Interviewer: The site on this nuclear transport factor 2 family protein from Actinomycetota sets a partly hydrophobic helix beside an acidic strand. How does a binder cover the first while satisfying the polar groups of the second?

The target is: MTVAVAHELVELAHDVARAVSEHDVARLDELLAAEFTLQGAAGQLDRGAFVEAAAGPYEIDEFTYEEIDPEIYGNTAVLVSRYRQVARLDGRDLSHRMHVTDIWTRRDARWQLVRRHATIAGES

The starting 67-residue minibinder is: MSEELLERVRRLKMRFRGLFGELEKMIEEGRSKEEILEYIREAREFYKDYNPPGTRELKEIEEELER

Modelled complex:
């Protein structure tokens, strides 16, 4: 593994958040695996539900990866991060610091996000 | 000395599995000191804004290896 691949994955993680903030469904379609799921405190979202949220109801005003640590195993990568956003989902405040684990897989020379697990980080 | 470094790296891997997992692998493979320092310097440059605590630990190891 080289630092260059880790850097690529860091940039891809930023691309997902950026695509959501810009409601860029086309970019999300490139980044998300067909089987993508997200598990959070309130339950599970499949790919369609996540993309639908990103198309409008999920509004990110700003985001920051405070810490991100890619772990690469051939064609699989695990990204563990501490992520902060100022955001809303369907009007409800979603401005939190989160601990996020992302599973990426490389298929046909392209990394795709297969799974996201996110938990709200406790107050300081 | 090499055993002490590996033990330290394994402890740091518990917190920073990606960053120190790669370093652990390099040490276990018998990579040269020069190769290990090259990784450390490159990783510090890329992650200074994305993993400041891990970068600080890498700096301390770099300084020890350069003595």
């Amino acid at each position: 593994m080289t630092v260059a691949v880790a850097h690529e994955l860091v940039e891809l993680a930023h691309d997902v958040a950026r695509a959501v903030s810009e409601h860029d469904v086309a970019r999300l379609d490139e980044l998300l695996a067909a089987e993508f799921t997200l598990q959070g405190a309130a339950g599970q979202l499949d790919r369609g539900a996540f993309v639908e949220a990103a198309a409008g109801p999920y509004e990110i005003d700003e985001f920051t990866y405070e810490e991100i640590d890619p772990e690469i195993y051939g064609n699989t990568a695990v990204l563990v991060s501490r992520y902060r956003q100022v955001a809303r989902l369907d009007g409800r405040d979603l401005s939190h610091r989160m601990h996020v684990t992302d599973i990426w897989t490389r298929r046909d020379a392209r990394w795709q996000l297969v799974r996201r697990h996110a938990t709200i980080a406790g107050e300081s | 000395m090499s055993e002490e470094l590996l033990e330290r790296v394994r402890r740091l891997k518990m917190r920073f599995r990606g960053l120190f997992g790669e370093l652990e692998k390099m040490i276990e493979e018998g990579r040269s000191k020069e190769e290990i320092l090259e990784y450390i310097r490159e990783a510090r440059e890329f992650y200074k804004d994305y993993n400041p605590p891990g970068t600080r630990e890498l700096k301390e190891i770099e300084e020890e290896l350069e003595r």

Designer: Every structure and outcome here is a model's prediction, untested by experiment. Initially, binder R17, G18 and L19 form backbone hydrogen bonds to target D69, and binder R15 pairs with target E67. Binder Y39, F46 and Y50 lie against the target helix.

Interviewer: The first round makes two binder replacements, Y to W at position 39 and Y to T at position 50. Y39 touches target V3, while Y50 covers target V10, H14 and I68. Is this a poorer binder?

Designer: No, it is predicted to bind far better and becomes the best design so far. W39 still meets target V3. T50 gives up the ring's packing but keeps a backbone hydrogen bond with target I68, and binder P53 now reaches target E67. A smaller side chain may let the loop settle, though neither replacement is isolated.

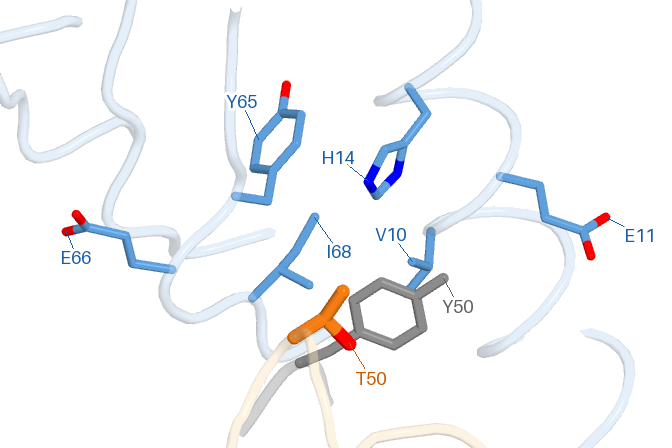
Y to T at position 50, with the old side chain gray, the new one orange, and target residues including V10, H14 and I68 blue. Only one of the repeated predictions is pictured each time, with dashes for its possible hydrogen bonds; a bond that most other predictions lack is treated as absent in the text.

Interviewer: Building on that, take R to N at position 15 and P to H at position 53. Both old residues contact target E67. Does affinity improve?

Designer: No, predicted affinity drops sharply, and no reliable bound arrangement emerges. Losing the salt bridge from R15 could contribute, as could the bulkier histidine.

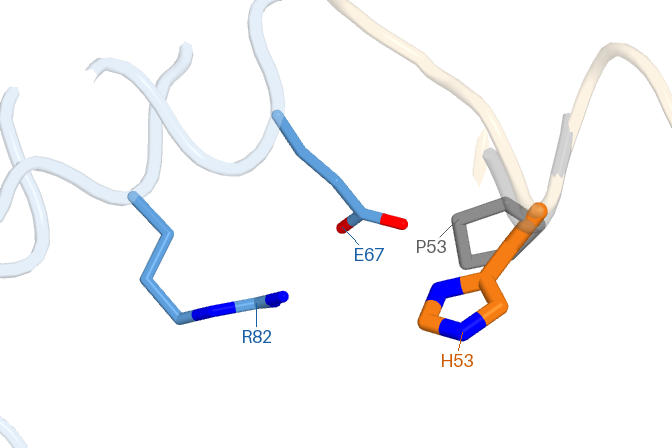
P to H at position 53, with target E67 and R82.

Interviewer: F16 grazes target D69, and N51 brushes target E66 through D69. Do F to N at position 16 and N to L at position 51 make a better or worse binder?

Designer: A much worse one in the prediction, with no dependable placement. Exchanging polar and nonpolar character may unsettle both loops.

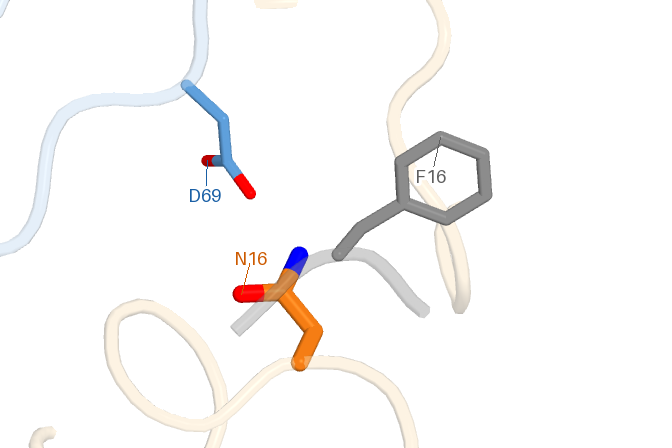
F to N at position 16, with target D69.

Interviewer: F to N at position 16 returns with F to Y at position 46, where the ring rests on target H7 and V10. Is this variant poorer?

Designer: Yes, it is predicted to be far poorer, and its contacts are uncertain. A hydroxyl may be costly to bury there, but losing F16 is common to both rounds.

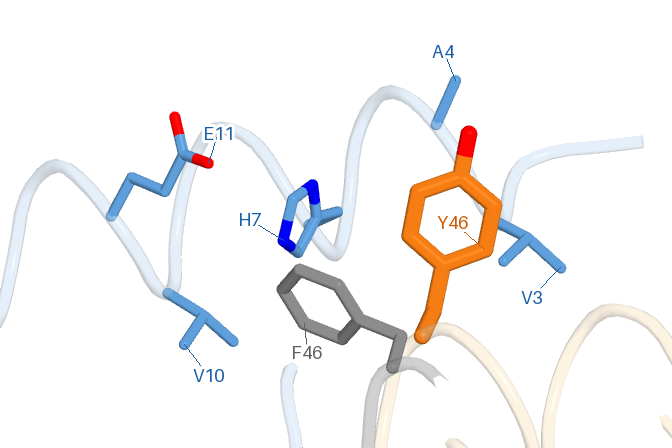
F to Y at position 46, with target V3, H7 and V10.

Interviewer: Does affinity improve with L to R at position 19, whose backbone bonds to target D69, and F to T at position 46, over the target helix?

Designer: No, computed affinity falls steeply, without a convincing complex. Both replacements remove hydrophobic bulk, which may support the fold as well as the interface.

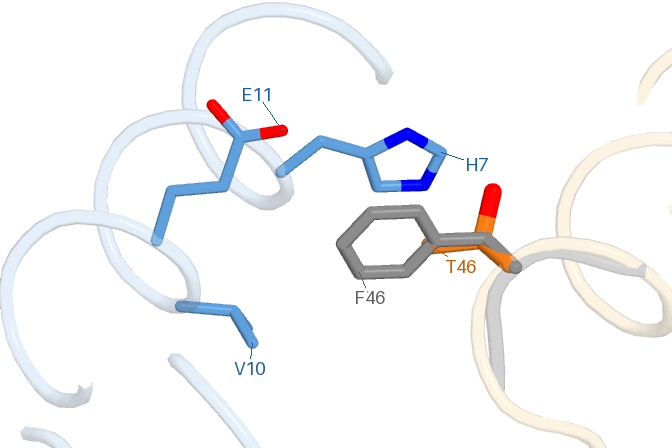
F to T at position 46, overlaid on the earlier design's pose, with target H7, V10 and E11.

Interviewer: Now L to R at position 19 comes with T to R at position 50. Their backbones bond to target D69 and I68, respectively. Better or worse?

Designer: Far worse, the model predicts, and it cannot place the binder reliably. Adding positive charge near an acidic strand is apparently not enough.

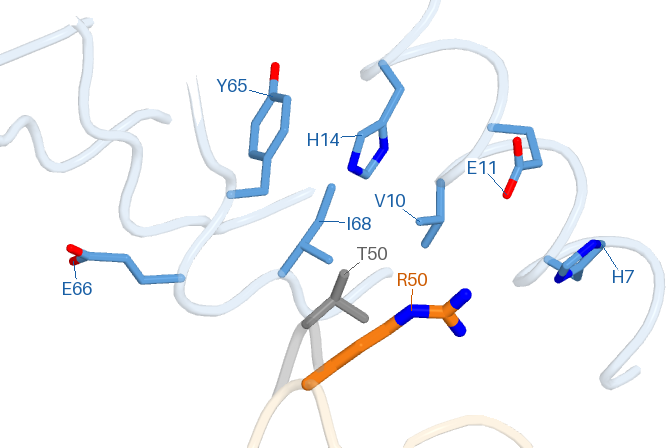
T to R at position 50, with target V10, H14, E66 and I68.

Interviewer: G18 bonds to target D69, and N51 skims the same strand. Do G to V at position 18 and N to V at position 51 give a poorer binder?

Designer: Yes, predicted binding is much weaker, with no clear docking geometry. Branched valine may not fit the space or backbone shape that glycine allows.

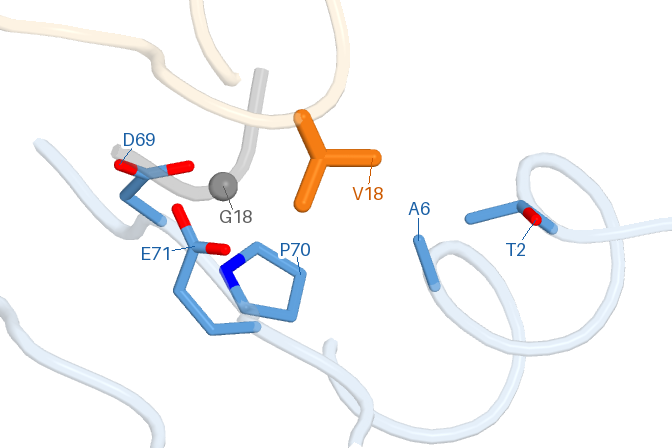
G to V at position 18, with target A6, D69 and P70.

Interviewer: Back at the backbone links to target D69 and I68, do L to K at position 19 and T to I at position 50 raise affinity?

Designer: No, expected affinity drops greatly, and the binding mode is unresolved. Lysine echoes arginine at position 19, suggesting that positive charge is unwelcome there, although it never appears alone.

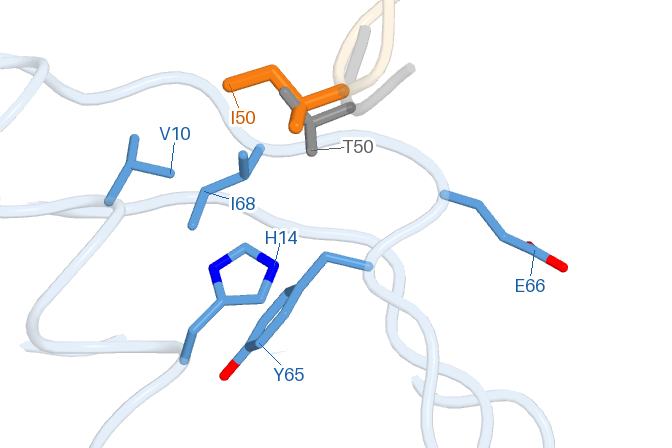
T to I at position 50, with target V10, H14 and I68.

Interviewer: F46 lies on target H7 and V10, and P53 on target E67. Is the binder better or worse with F to I at position 46 and P to E at position 53?

Designer: Neither; predicted binding stays comparable, and the pair is not kept. I46 meets target V3 and H7. E53 sits near target E67 and binder R15 near target R82, both like-charge pairings. These may be mild or offset by packing.

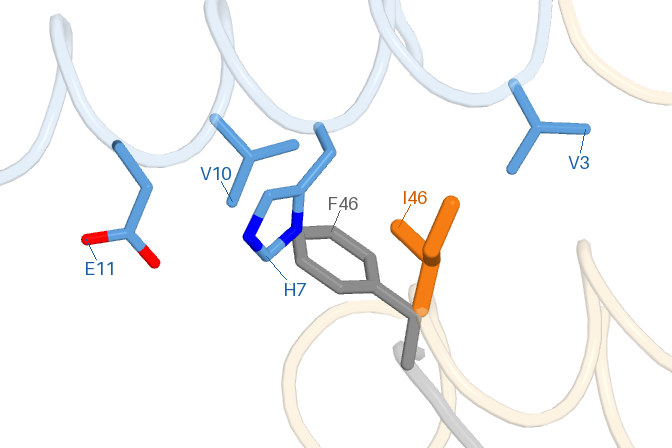
F to I at position 46, with target V3, H7 and V10.

Interviewer: Neither R8 nor G54 steadily touches the target. Do R to K at position 8 and G to A at position 54 weaken binding?

Designer: No, modelled binding improves, making this the best design so far. Neither new residue makes steady contact, but binder N51 gains a hydrogen bond to the backbone of target I68. Alanine might stabilize its helix and the adjoining loop; direct contacts do not explain the gain.

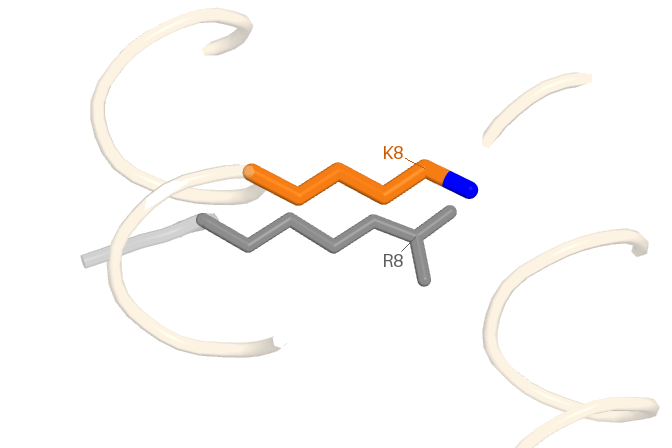
R to K at position 8, with no target residue close enough to draw.

Interviewer: G18 bonds to target D69, and E22 just reaches target T2. Does affinity improve with G to Y at position 18 and E to Y at position 22?

Designer: No, predicted affinity plunges, leaving no trustworthy complex. As with valine, a side chain at position 18 may crowd the approach to target D69.

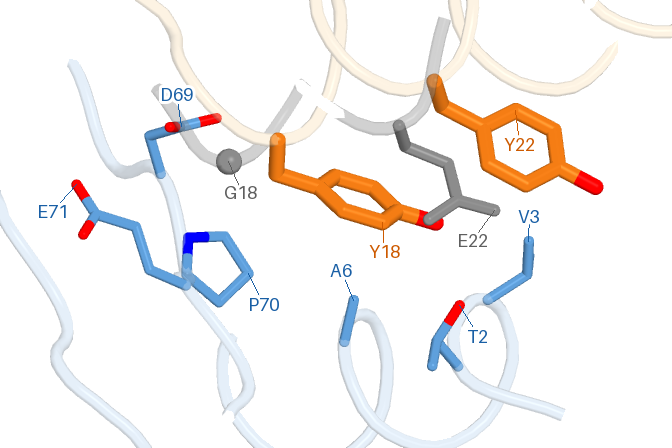
G to Y at position 18 and E to Y at position 22, with target T2, V3 and D69.

Interviewer: W39 now only brushes target V3, while F46 covers target H7 and V10. Are W to Y at position 39 and F to S at position 46 better or worse for binding?

Designer: Much worse by prediction, with no settled placement. Serine probably leaves the hydrophobic patch uncovered, though the return to tyrosine may also cost something.

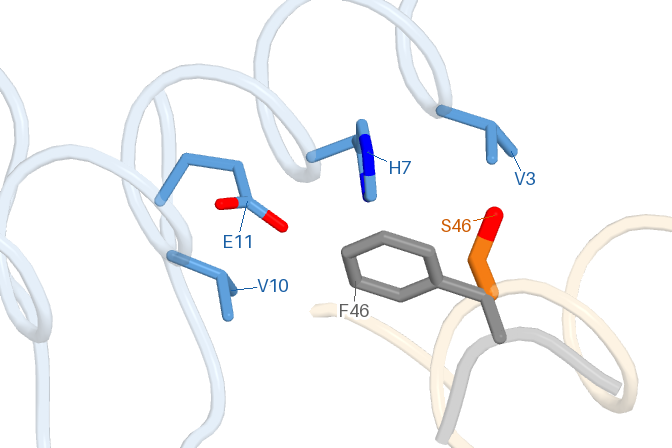
F to S at position 46, with target V3, H7 and V10.

Interviewer: R17 bonds to target D69 and leans on target E71; N51 contacts target E67 and I68. Is the binder poorer with R to P at position 17 and N to S at position 51?

Designer: Yes, far poorer in the model, and its orientation is uncertain. Proline has no backbone NH to donate, and serine may be too short to replace asparagine's hydrogen bond.

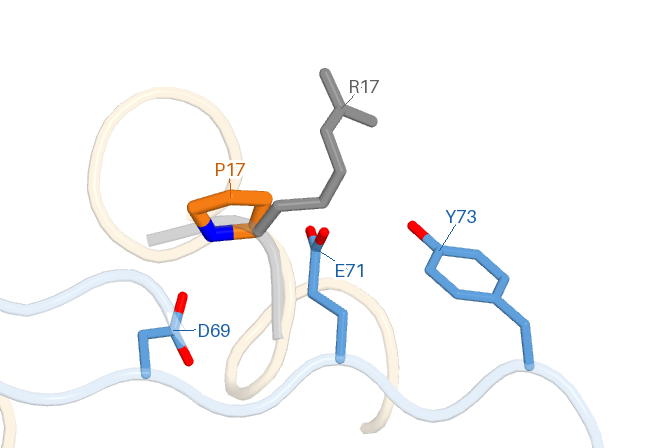
R to P at position 17, with target D69, E71 and Y73.

Interviewer: Consider L to I at position 19, beside target D69, and F to L at position 46, against target H7 and V10. Does affinity improve?

Designer: Yes, predicted affinity improves, and this becomes the best design so far. I19 keeps the backbone bond, and L46 spans target V3, A6, H7 and V10. Binder E22 and E42 pick up target M1 and V3, respectively. Leucine may follow the helix surface better than a flat ring, but I19 could share the credit.

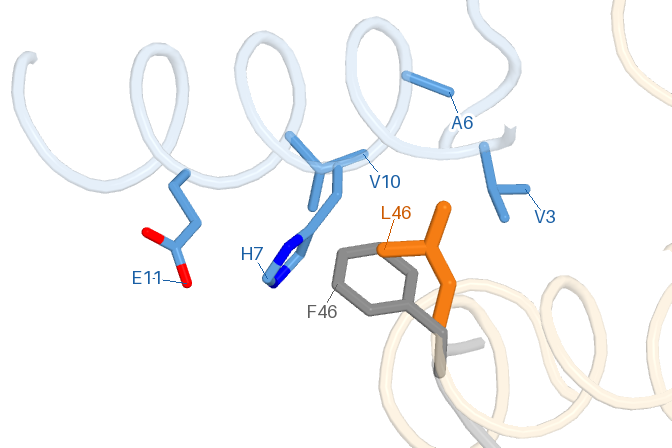
F to L at position 46, with target V3, A6, H7 and V10.

Interviewer: Next come I to L at position 19, bonded to target D69, and N to M at position 51, which touches target E67 and bonds to target I68. Better or worse?

Designer: Far worse, as computed. L19 retains its bond, while M51 lies along target E67 through D69 without the hydrogen bond. Binder F16, L46 and Y47 lose their packing against target D69, V10 and I68, respectively. Earlier best designs tolerate L19, so methionine is the likelier cause.

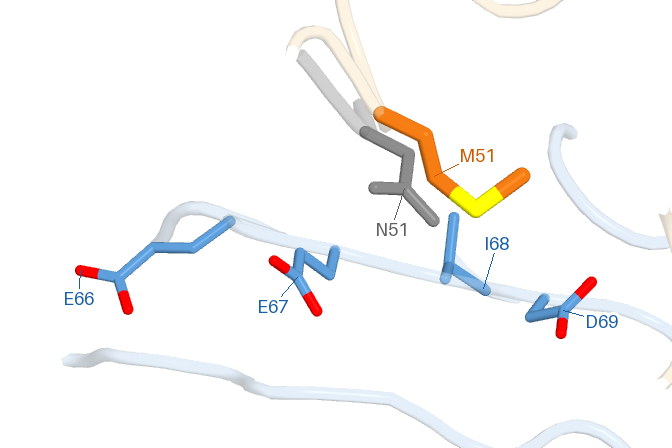
N to M at position 51, with target E66 through D69.

Interviewer: R15 forms a salt bridge with target E67, and T50 pairs its backbone with target E67 and I68. Do R to E at position 15 and T to F at position 50 give a poorer binder?

Designer: Yes, predicted binding is poorer. E15 has no stable contact. F50 reaches target V10 and H14 but keeps only the backbone bond to target I68. Binder Y47 loses its packing on target I68, though binder R17 gains a salt bridge with target E71. The gains apparently fail to repay the losses.

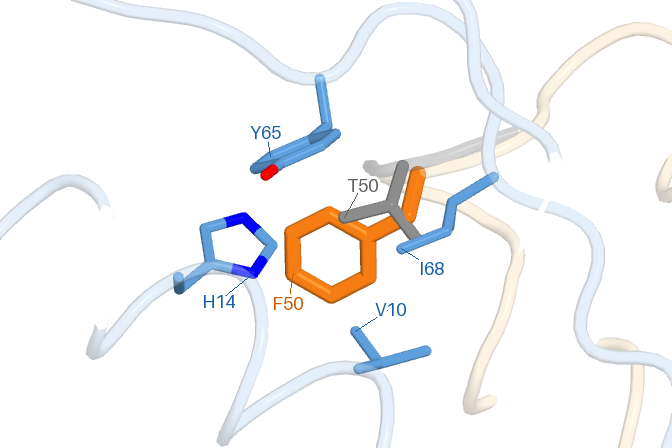
T to F at position 50, with target V10, H14 and I68.

Interviewer: W39 rests on target V3, and N51 holds target E67 and I68. Do W to L at position 39 and N to Y at position 51 improve affinity?

Designer: No, modelled affinity falls heavily, with no credible bound structure. Tyrosine probably cannot reproduce asparagine's compact hydrogen bond, and leucine may cover less surface.

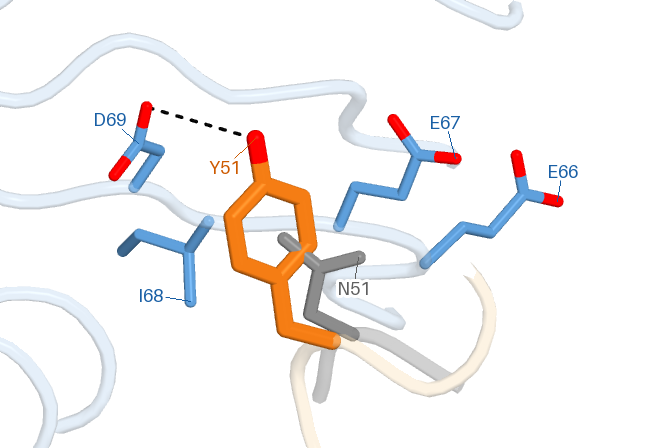
N to Y at position 51, with target E66 through D69.

Interviewer: E22 lies against target M1, which K25 only grazes. Do E to K at position 22 and K to L at position 25 make the binder better or worse?

Designer: Neither; expected binding is comparable, so the best design so far stands. K22 still meets target M1, and L25 makes no lasting contact. This edge seems tolerant of either charge.

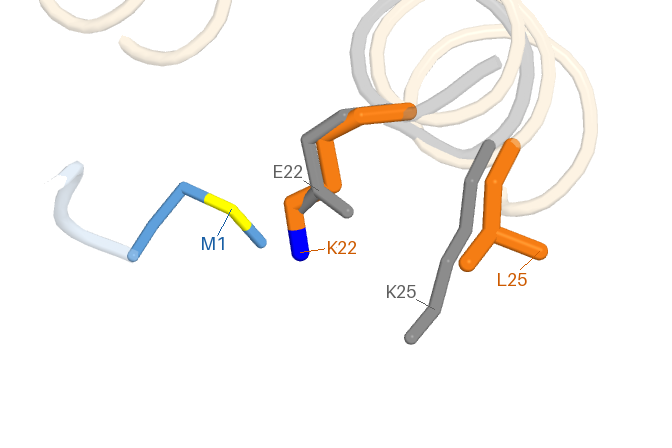
E to K at position 22 and K to L at position 25, with target M1.

Interviewer: Which design is best overall?

Designer: The one carrying K8, I19, W39, L46, T50 and A54. It is predicted to bind far better than the start, with a confidently modelled interface.

Its sequence is: MSEELLEKVRRLKMRFRGIFGELEKMIEEGRSKEEILEWIREARELYKDTNPPATRELKEIEEELER

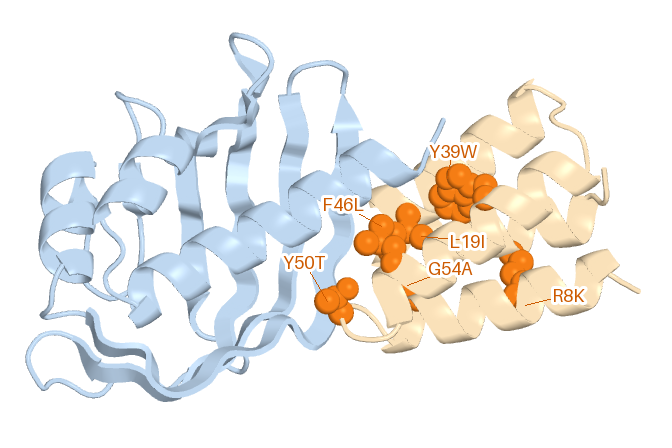
The final complex, with the target pale blue, the binder pale orange, and side chains that differ from the start as orange spheres.

Interviewer: What does this target want from a binder?

Designer: The predictions favor precise hydrogen bonding along the acidic strand. Binder positions 17 to 19 offer their backbone to target D69, with arginine at 17, glycine at 18 and isoleucine or leucine at 19. A compact T50 pairs with the strand, N51 bonds to the backbone of target I68, and R15 complements target E67.

Around those bonds, they favor hydrophobic cover: binder L46 across the target helix, W39 at target V3, and F16 and Y47 against the strand. They disfavor proline at binder position 17, bulk at 18, positive charge at 19, polar groups at 46, large side chains at 50, and replacing R15, F16 or N51. Because every round pairs two replacements, each single-position preference remains an inference.